Interviewer: How does a binder grip a surface where aromatic and aliphatic side chains lie among lysines, arginines and a glutamate? That is the problem at this site on a PPOX class F420-dependent oxidoreductase from Ktedonobacterales.

The target sequence is: MTILDNNVQDPFAFLAPHEFLVLTTYRRDGRAVPTTVWFAYEQGKVYVTTSQTTGKIKRIRATGRVSMSPSDRIGNLKGEPTVDGVGRDASPEERPAARAALANKYGAAFQRIVGEDTPNRVYIVIEPTTR

The starting nanobody is: EVQLVESGGGVVQPGGSLRLSCAASGFTFSVYFLYWYRQAAGIERELIASILPGGSTYYVDSVKGRFTISRDNSENTMYLQMNSLRAEDTGLYYCAAFFFGDAERRLYWGQGTLVTVSS

Folding the sequences together gives this model.
Amino acid sequence: MTILDNNVQDPFAFLAPHEFLVLTTYRRDGRAVPTTVWFAYEQGKVYVTTSQTTGKIKRIRATGRVSMSPSDRIGNLKGEPTVDGVGRDASPEERPAARAALANKYGAAFQRIVGEDTPNRVYIVIEPTTR
Amino acid sequence: EVQLVESGGGVVQPGGSLRLSCAASGFTFSVYFLYWYRQAAGIERELIASILPGGSTYYVDSVKGRFTISRDNSENTMYLQMNSLRAEDTGLYYCAAFFFGDAERRLYWGQGTLVTVSS
């Protein structure tokens, strides 16, 4: 049984009602790099999208370590806990669900900002740590 | 030009209700994140509720269960239904709008509508 910081059964559930996250990704030397992102919570997982060329996906591919805290549109934290996770590329099988969750949450803005699914579009799946 | 105009403020007794409206023009309403803020005298303006383009809502704890934010994209109007009003709800209420495609991530603001809760 894995002991979870903020929820005995689902450490990410408290994220679900929030608009944005500060997603912190880490360099190999341990340096934290925070960015404000859109996200969707679904069934114990968090989905984020970005482009293939961003630093956040490069850091996730290199280290896997992430942390998350709810934020406003410019990254000011909301006084909620920070929760750790492990990020990875969505598999081809996971991409439709990740895209659908984000599109449902952000509506017409998702279509305007993210647009059509392209090879440059990355979906990140974030899962609880097993520590 | 982006314009937001609040209405529906007034004087009510504690326990009463008011419905605020925010009429918007000059932009594609459906892609905007929409907000209600309030400002009590001598205090910084604070976010109280938000509604995403997909319809999901967020509330600060002090208004959760009493206030309901909604949007009508066909009428370019956002609403705040305020029930069970308390003296501490007194203040200027502002609507605000945000488009994530704006590189400066700027909020657009209305001029505010005054809500006074007093016996």

Designer: It has to cover the greasy parts while leaving the charges with partners or water. At the start, the binder's CDR1 and CDR2 meet target Glu19 and the stretch around Tyr106, while CDR3 reaches target Trp38, Arg73 and Ile113. Numbering runs sequentially along each chain, with no antibody scheme. Every structure here, and every gain, loss or tie, is a computed estimate rather than a measurement.

Interviewer: In CDR2, binder Ser50 hydrogen-bonds to target Glu19. What does S50N do?

Designer: It outperforms the starting design in silico and becomes the baseline, the design that further mutants are built on and compared with. Asn50 also bonds to Glu19. Its longer amide side chain may suit the space beside the carboxylate better than a short hydroxyl does.

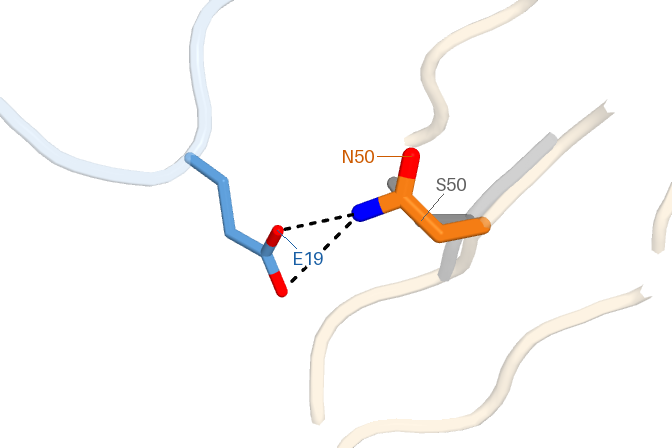
S50N beside target Glu19, with the old side chain in gray, the new one in orange and the target in blue. Each close-up shows one of several predicted models, with close polar atoms joined by dashes; a bond that most other predictions lack is treated as absent in the text.

Interviewer: Binder Arg105, in CDR3, hydrogen-bonds through its backbone to target Arg73, and through its side chain to that residue's backbone. How does R105Y fare?

Designer: The mutant is far less likely to bind, by the model, and gets no reliable placement on the target. Tyrosine probably cannot reproduce the reach and hydrogen-bond geometry of arginine.

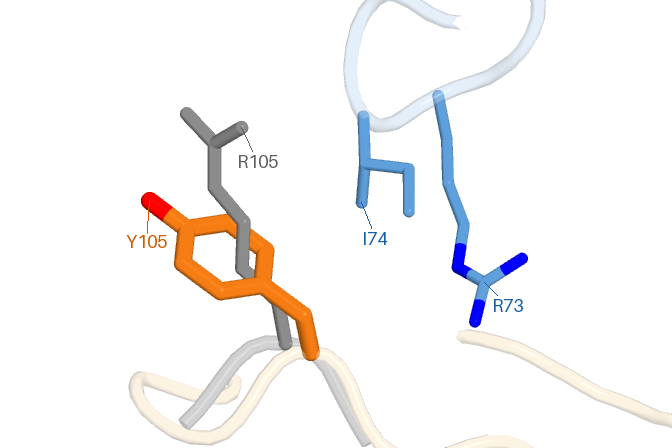
R105Y with target Arg73 and Ile74.

Interviewer: Also in CDR3, Phe100 rests against target Phe20, Trp38 and Ile113. What about F100L?

Designer: That is expected to hurt badly. Leu100 keeps Trp38 and Ile113 but loses Phe20, and binder Phe33 comes away from target Trp38. It is tempting to blame the missing packing, but those contacts alone don't establish the cause.

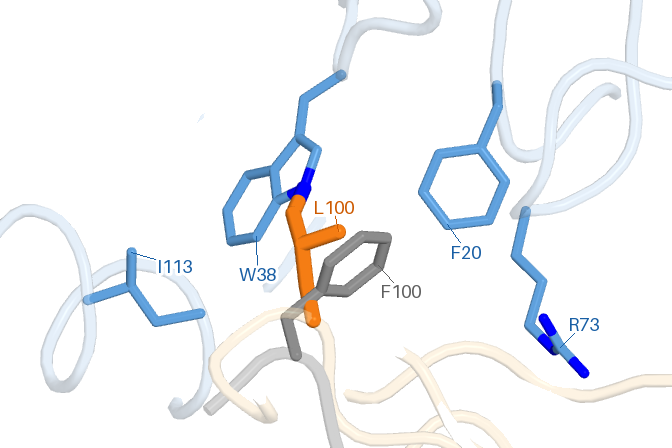
F100L among target Phe20, Trp38, Arg73 and Ile113.

Interviewer: What if binder Arg105, the partner of target Arg73, becomes small and polar, with R105S?

Designer: It underperforms the baseline by a wide margin in silico, and the binding arrangement is uncertain. Serine can donate a hydrogen bond, but is presumably too short to reach the target backbone as arginine does.

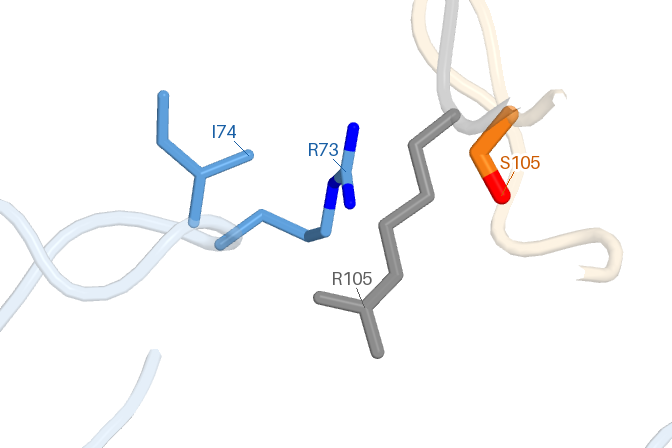
R105S near target Arg73 and Ile74.

Interviewer: And R105F, which offers target Arg73 a plain aromatic ring in place of that arginine?

Designer: This is expected to be a much weaker binder, so Arg105 stays. There is no trustworthy complex to inspect. A ring can stack against arginine in principle, but phenylalanine has no side-chain hydrogen-bond donor, which may matter more here.

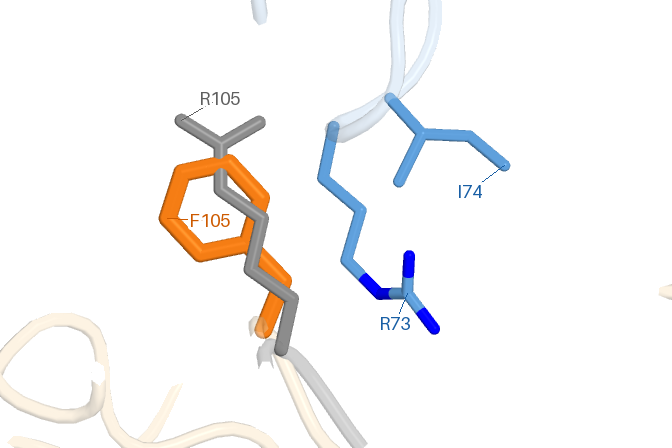
R105F alongside target Arg73 and Ile74.

Interviewer: Binder Asn50 bonds to target Glu19. What happens when N50K puts a positive charge there?

Designer: By the model, binding becomes far less likely, and the nanobody finds no convincing position. An opposite charge nearby doesn't guarantee a salt bridge. Lysine may be too long for the space, or too costly to strip of water.

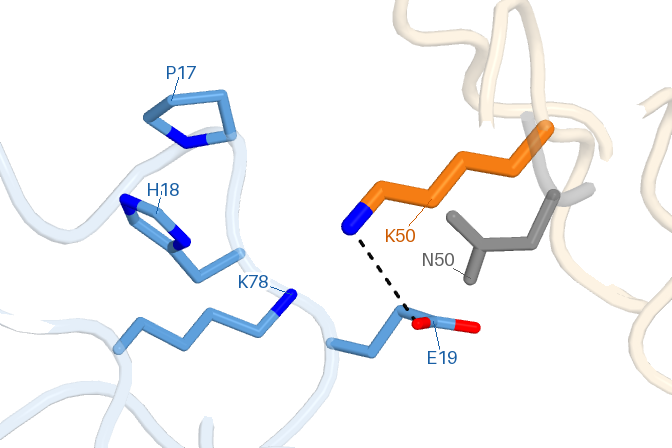
N50K with target Pro17, His18, Glu19 and Lys78.

Interviewer: N50D swaps that same amide, facing target Glu19, for an acid of similar shape. How does it compare?

Designer: It underperforms heavily in silico, and the baseline keeps Asn50. The nanobody is modelled in a different pose, where Asp50 forms salt bridges with target Arg27 and Arg31. Repulsion from Glu19 plausibly disfavors the original arrangement, and new salt bridges need not mean a better complex.

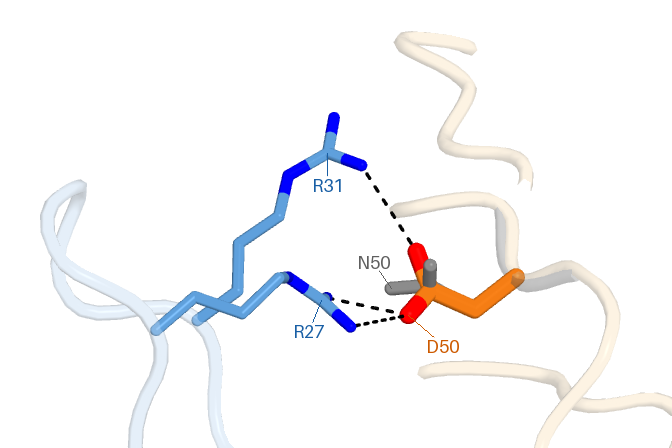
N50D with target Arg27 and Arg31, the old binder superimposed on the new pose.

Interviewer: Pro53 in the binder's CDR2 sits against target Ala109. What is the effect of P53M?

Designer: The mutation is expected to hurt greatly. The complex is too uncertain to assign methionine any contacts. My inference is that compact proline fits against the target helix and shapes the CDR2 turn, which a long, flexible side chain would do poorly.

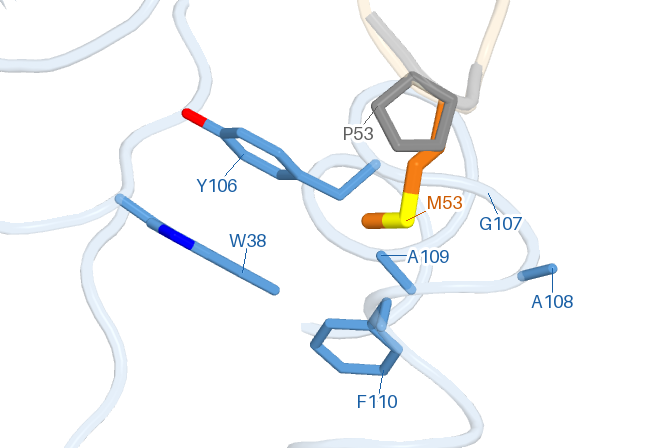
P53M overlaid on the earlier pose, with target Trp38 and Tyr106 through Phe110.

Interviewer: F100P puts proline where binder Phe100 touches target Phe20, Trp38 and Ile113. What comes of it?

Designer: This mutant is far more likely to bind, by the model, and S50N+F100P becomes the baseline. Of those partners, Pro100 keeps only Trp38, and binder Phe33 loses its own contact with that tryptophan. The contacts don't explain the gain, since the leucine mutant gives up less packing and fares far worse. Proline restricts the backbone, so it may hold CDR3 in a favorable shape.

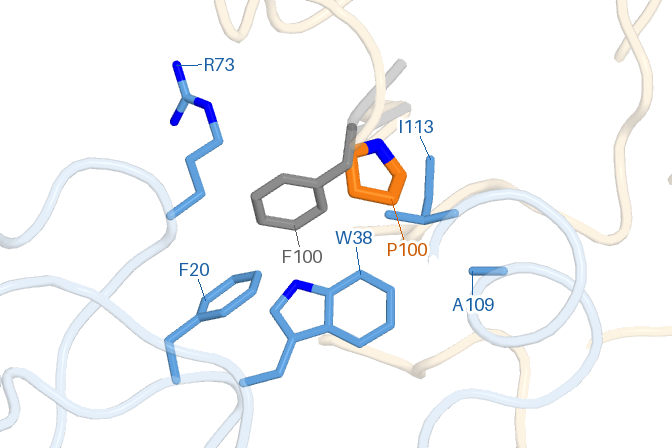
F100P amid target Phe20, Trp38, Arg73, Ala109 and Ile113.

Interviewer: On this baseline, binder Pro53 still meets target Ala109. How does P53M do here?

Designer: Again it is expected to be a much weaker binder, with no dependable placement. The same result in both backgrounds suggests that CDR2 needs the size or stiffness of its proline regardless of the CDR3 change.

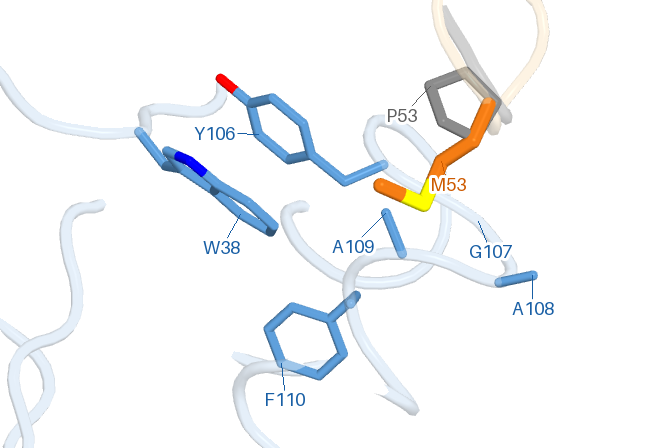
P53M superimposed on the baseline pose, beside target Trp38 and Tyr106 through Phe110.

Interviewer: Its neighbor Leu52 lies against target Glu19, Lys105 and Tyr106. What does L52M bring?

Designer: It underperforms in silico, though less severely than the mutation next door, and Leu52 stays. Met52 touches the same residues, so no lost partner accounts for it. Branched leucine may fill the space more snugly, with less flexibility to give up.

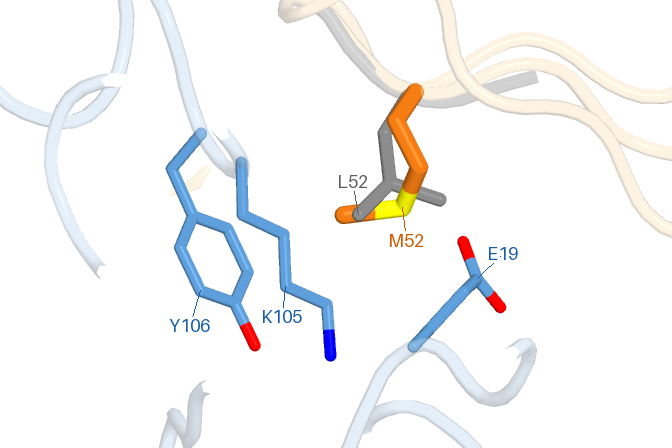
L52M against target Glu19, Lys105 and Tyr106.

Interviewer: Binder Arg105 now contacts target Ile74 as well as bonding to Arg73. What does R105S do with Pro100 present?

Designer: The model makes it much less likely to bind and cannot settle where it sits. Since neither serine nor the aromatic rings substitute, arginine's combination of length and hydrogen-bond donors seems to be what counts.

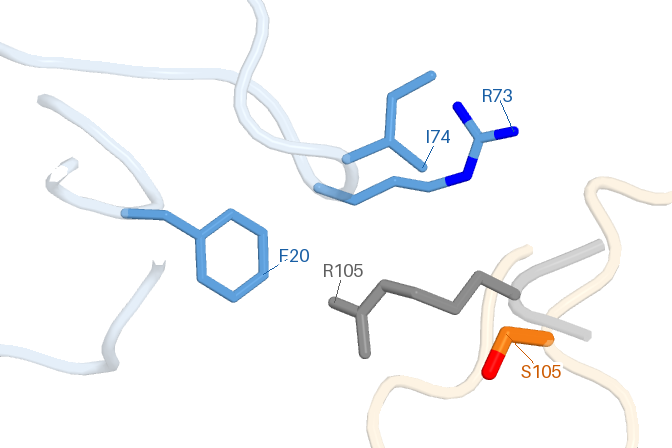
R105S overlaid on the earlier pose, with target Phe20, Arg73 and Ile74.

Interviewer: Binder Gly54 in CDR2 shares a backbone-to-backbone hydrogen bond with target Lys105. Suppose G54A adds a methyl group?

Designer: That is expected to hurt, so glycine is retained. The hydrogen bond disappears, and Ala54 only grazes target Asn104, Lys105, Tyr106 and Gly107. Glycine probably allows a close approach or a backbone angle that alanine resists.

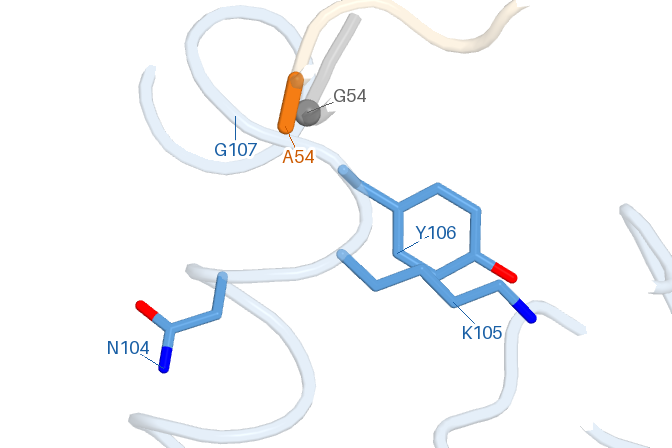
G54A beside target Asn104, Lys105, Tyr106 and Gly107.

Interviewer: In the current baseline, binder Asn50 only brushes target Glu19. What happens on restoring serine with N50S?

Designer: The reversion greatly underperforms in silico, so Asn50 is kept. Ser50 likewise makes only slight contact with Glu19, and binder Phe33 regains target Trp38. These contacts leave the drop unexplained, but asparagine is preferred to serine with either phenylalanine or proline at binder position 100.

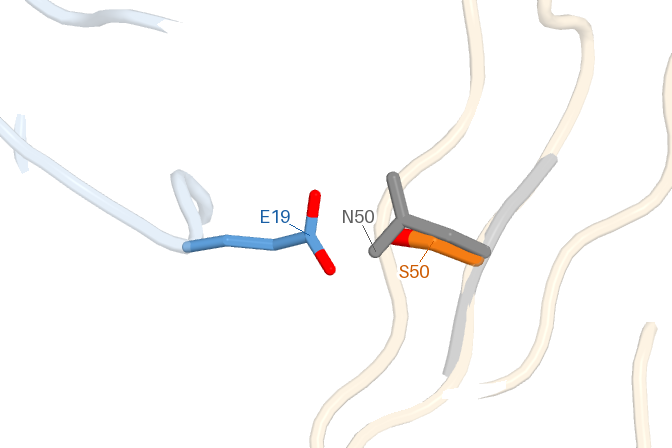
N50S next to target Glu19.

Interviewer: Tyr35 in the binder's CDR1 both leans on target Glu19 and hydrogen-bonds to it. How about Y35S?

Designer: A far weaker binder is expected, with no well-defined complex. Serine keeps a hydroxyl but holds it much nearer the backbone, probably out of reach of Glu19, and it has no ring to pack with.

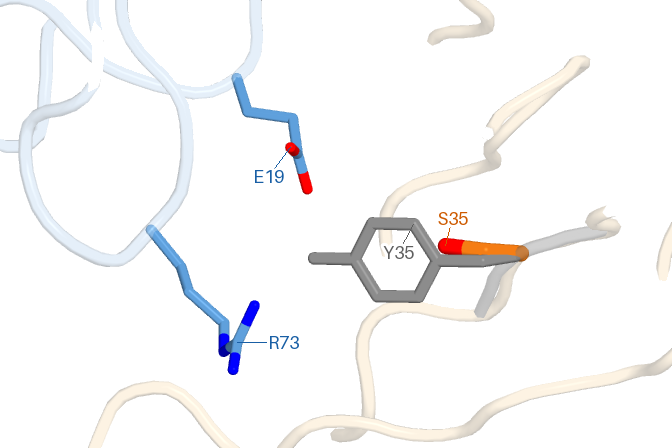
Y35S placed on the earlier pose, with target Glu19 and Arg73.

Interviewer: Binder Ser56 in CDR2 makes glancing contact with target Lys105. What does an acid do there, in S56D?

Designer: It is expected to hurt a great deal, and the mutant cannot be placed with confidence. So light a contact offers little explanation. Aspartate might disturb the CDR2 turn, or lose more in shedding water than it recovers from the lysine.

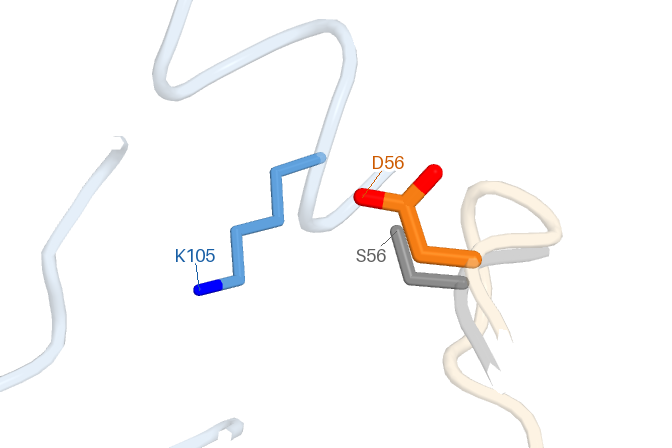
S56D near target Lys105.

Interviewer: Y35K replaces the binder tyrosine's ring and hydrogen bond at target Glu19 with a flexible, positive side chain. What is the outcome?

Designer: Binding is far less likely, by the model, and the baseline stands. No credible pose emerges to support a salt bridge. Taken with the serine result, this suggests that Glu19 is better served by a hydroxyl held in place on a rigid ring.

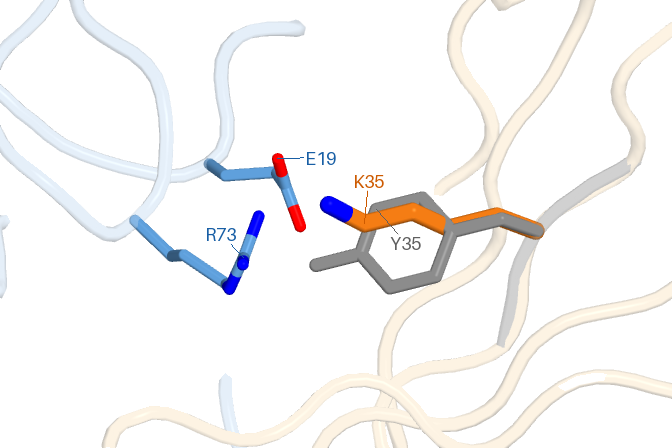
Y35K superimposed on the earlier pose, with target Glu19 and Arg73.

Interviewer: Which design comes out best overall?

Designer: S50N+F100P, which far outperforms the starting nanobody in silico and has a confidently predicted interface.

Its sequence is: EVQLVESGGGVVQPGGSLRLSCAASGFTFSVYFLYWYRQAAGIERELIANILPGGSTYYVDSVKGRFTISRDNSENTMYLQMNSLRAEDTGLYYCAAFFPGDAERRLYWGQGTLVTVSS

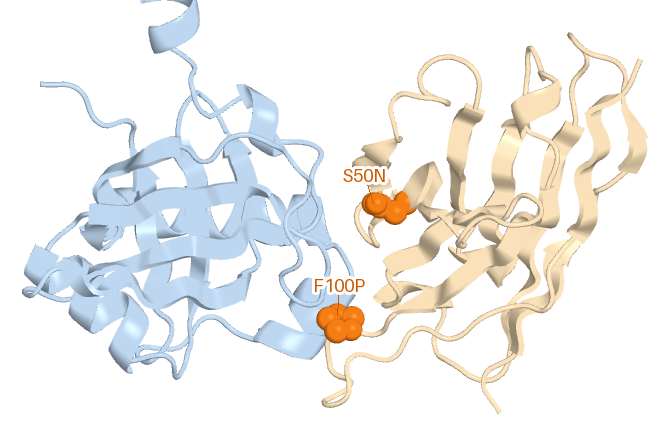
The whole final complex, with the target in pale blue, the binder in pale orange and the S50N+F100P side chains as orange spheres.

Interviewer: So what does this target want from a binder?

Designer: Around target Glu19, the predictions favor neutral polar residues, namely binder Tyr35 and Asn50. Along target Lys105 to Ala109, they favor a compact CDR2 with branched Leu52, rigid Pro53, Gly54 for the backbone hydrogen bond, and serine over aspartate at 56. In CDR3 they favor Pro100 against target Trp38, and Arg105 reaching the backbone of target Arg73.

Further packing comes from binder Val31 and Phe99 on the target helix around Arg112, binder Phe33 on target Phe20 and Tyr106, binder Tyr58 on target His18 and Lys78, and binder Phe98 and Leu107 on target Arg73. No mutant tests those positions, so their preferences remain open.

The predictions argue against adding charge at binder positions 35, 50 or 56, even when an opposite charge lies close by. They also disfavor serine at 35, 50 or 105, aromatic rings at 105, methionine at 52 or 53, alanine at 54 and leucine at 100. On this surface, reach and loop shape appear to matter more than simply pairing charges or adding contacts.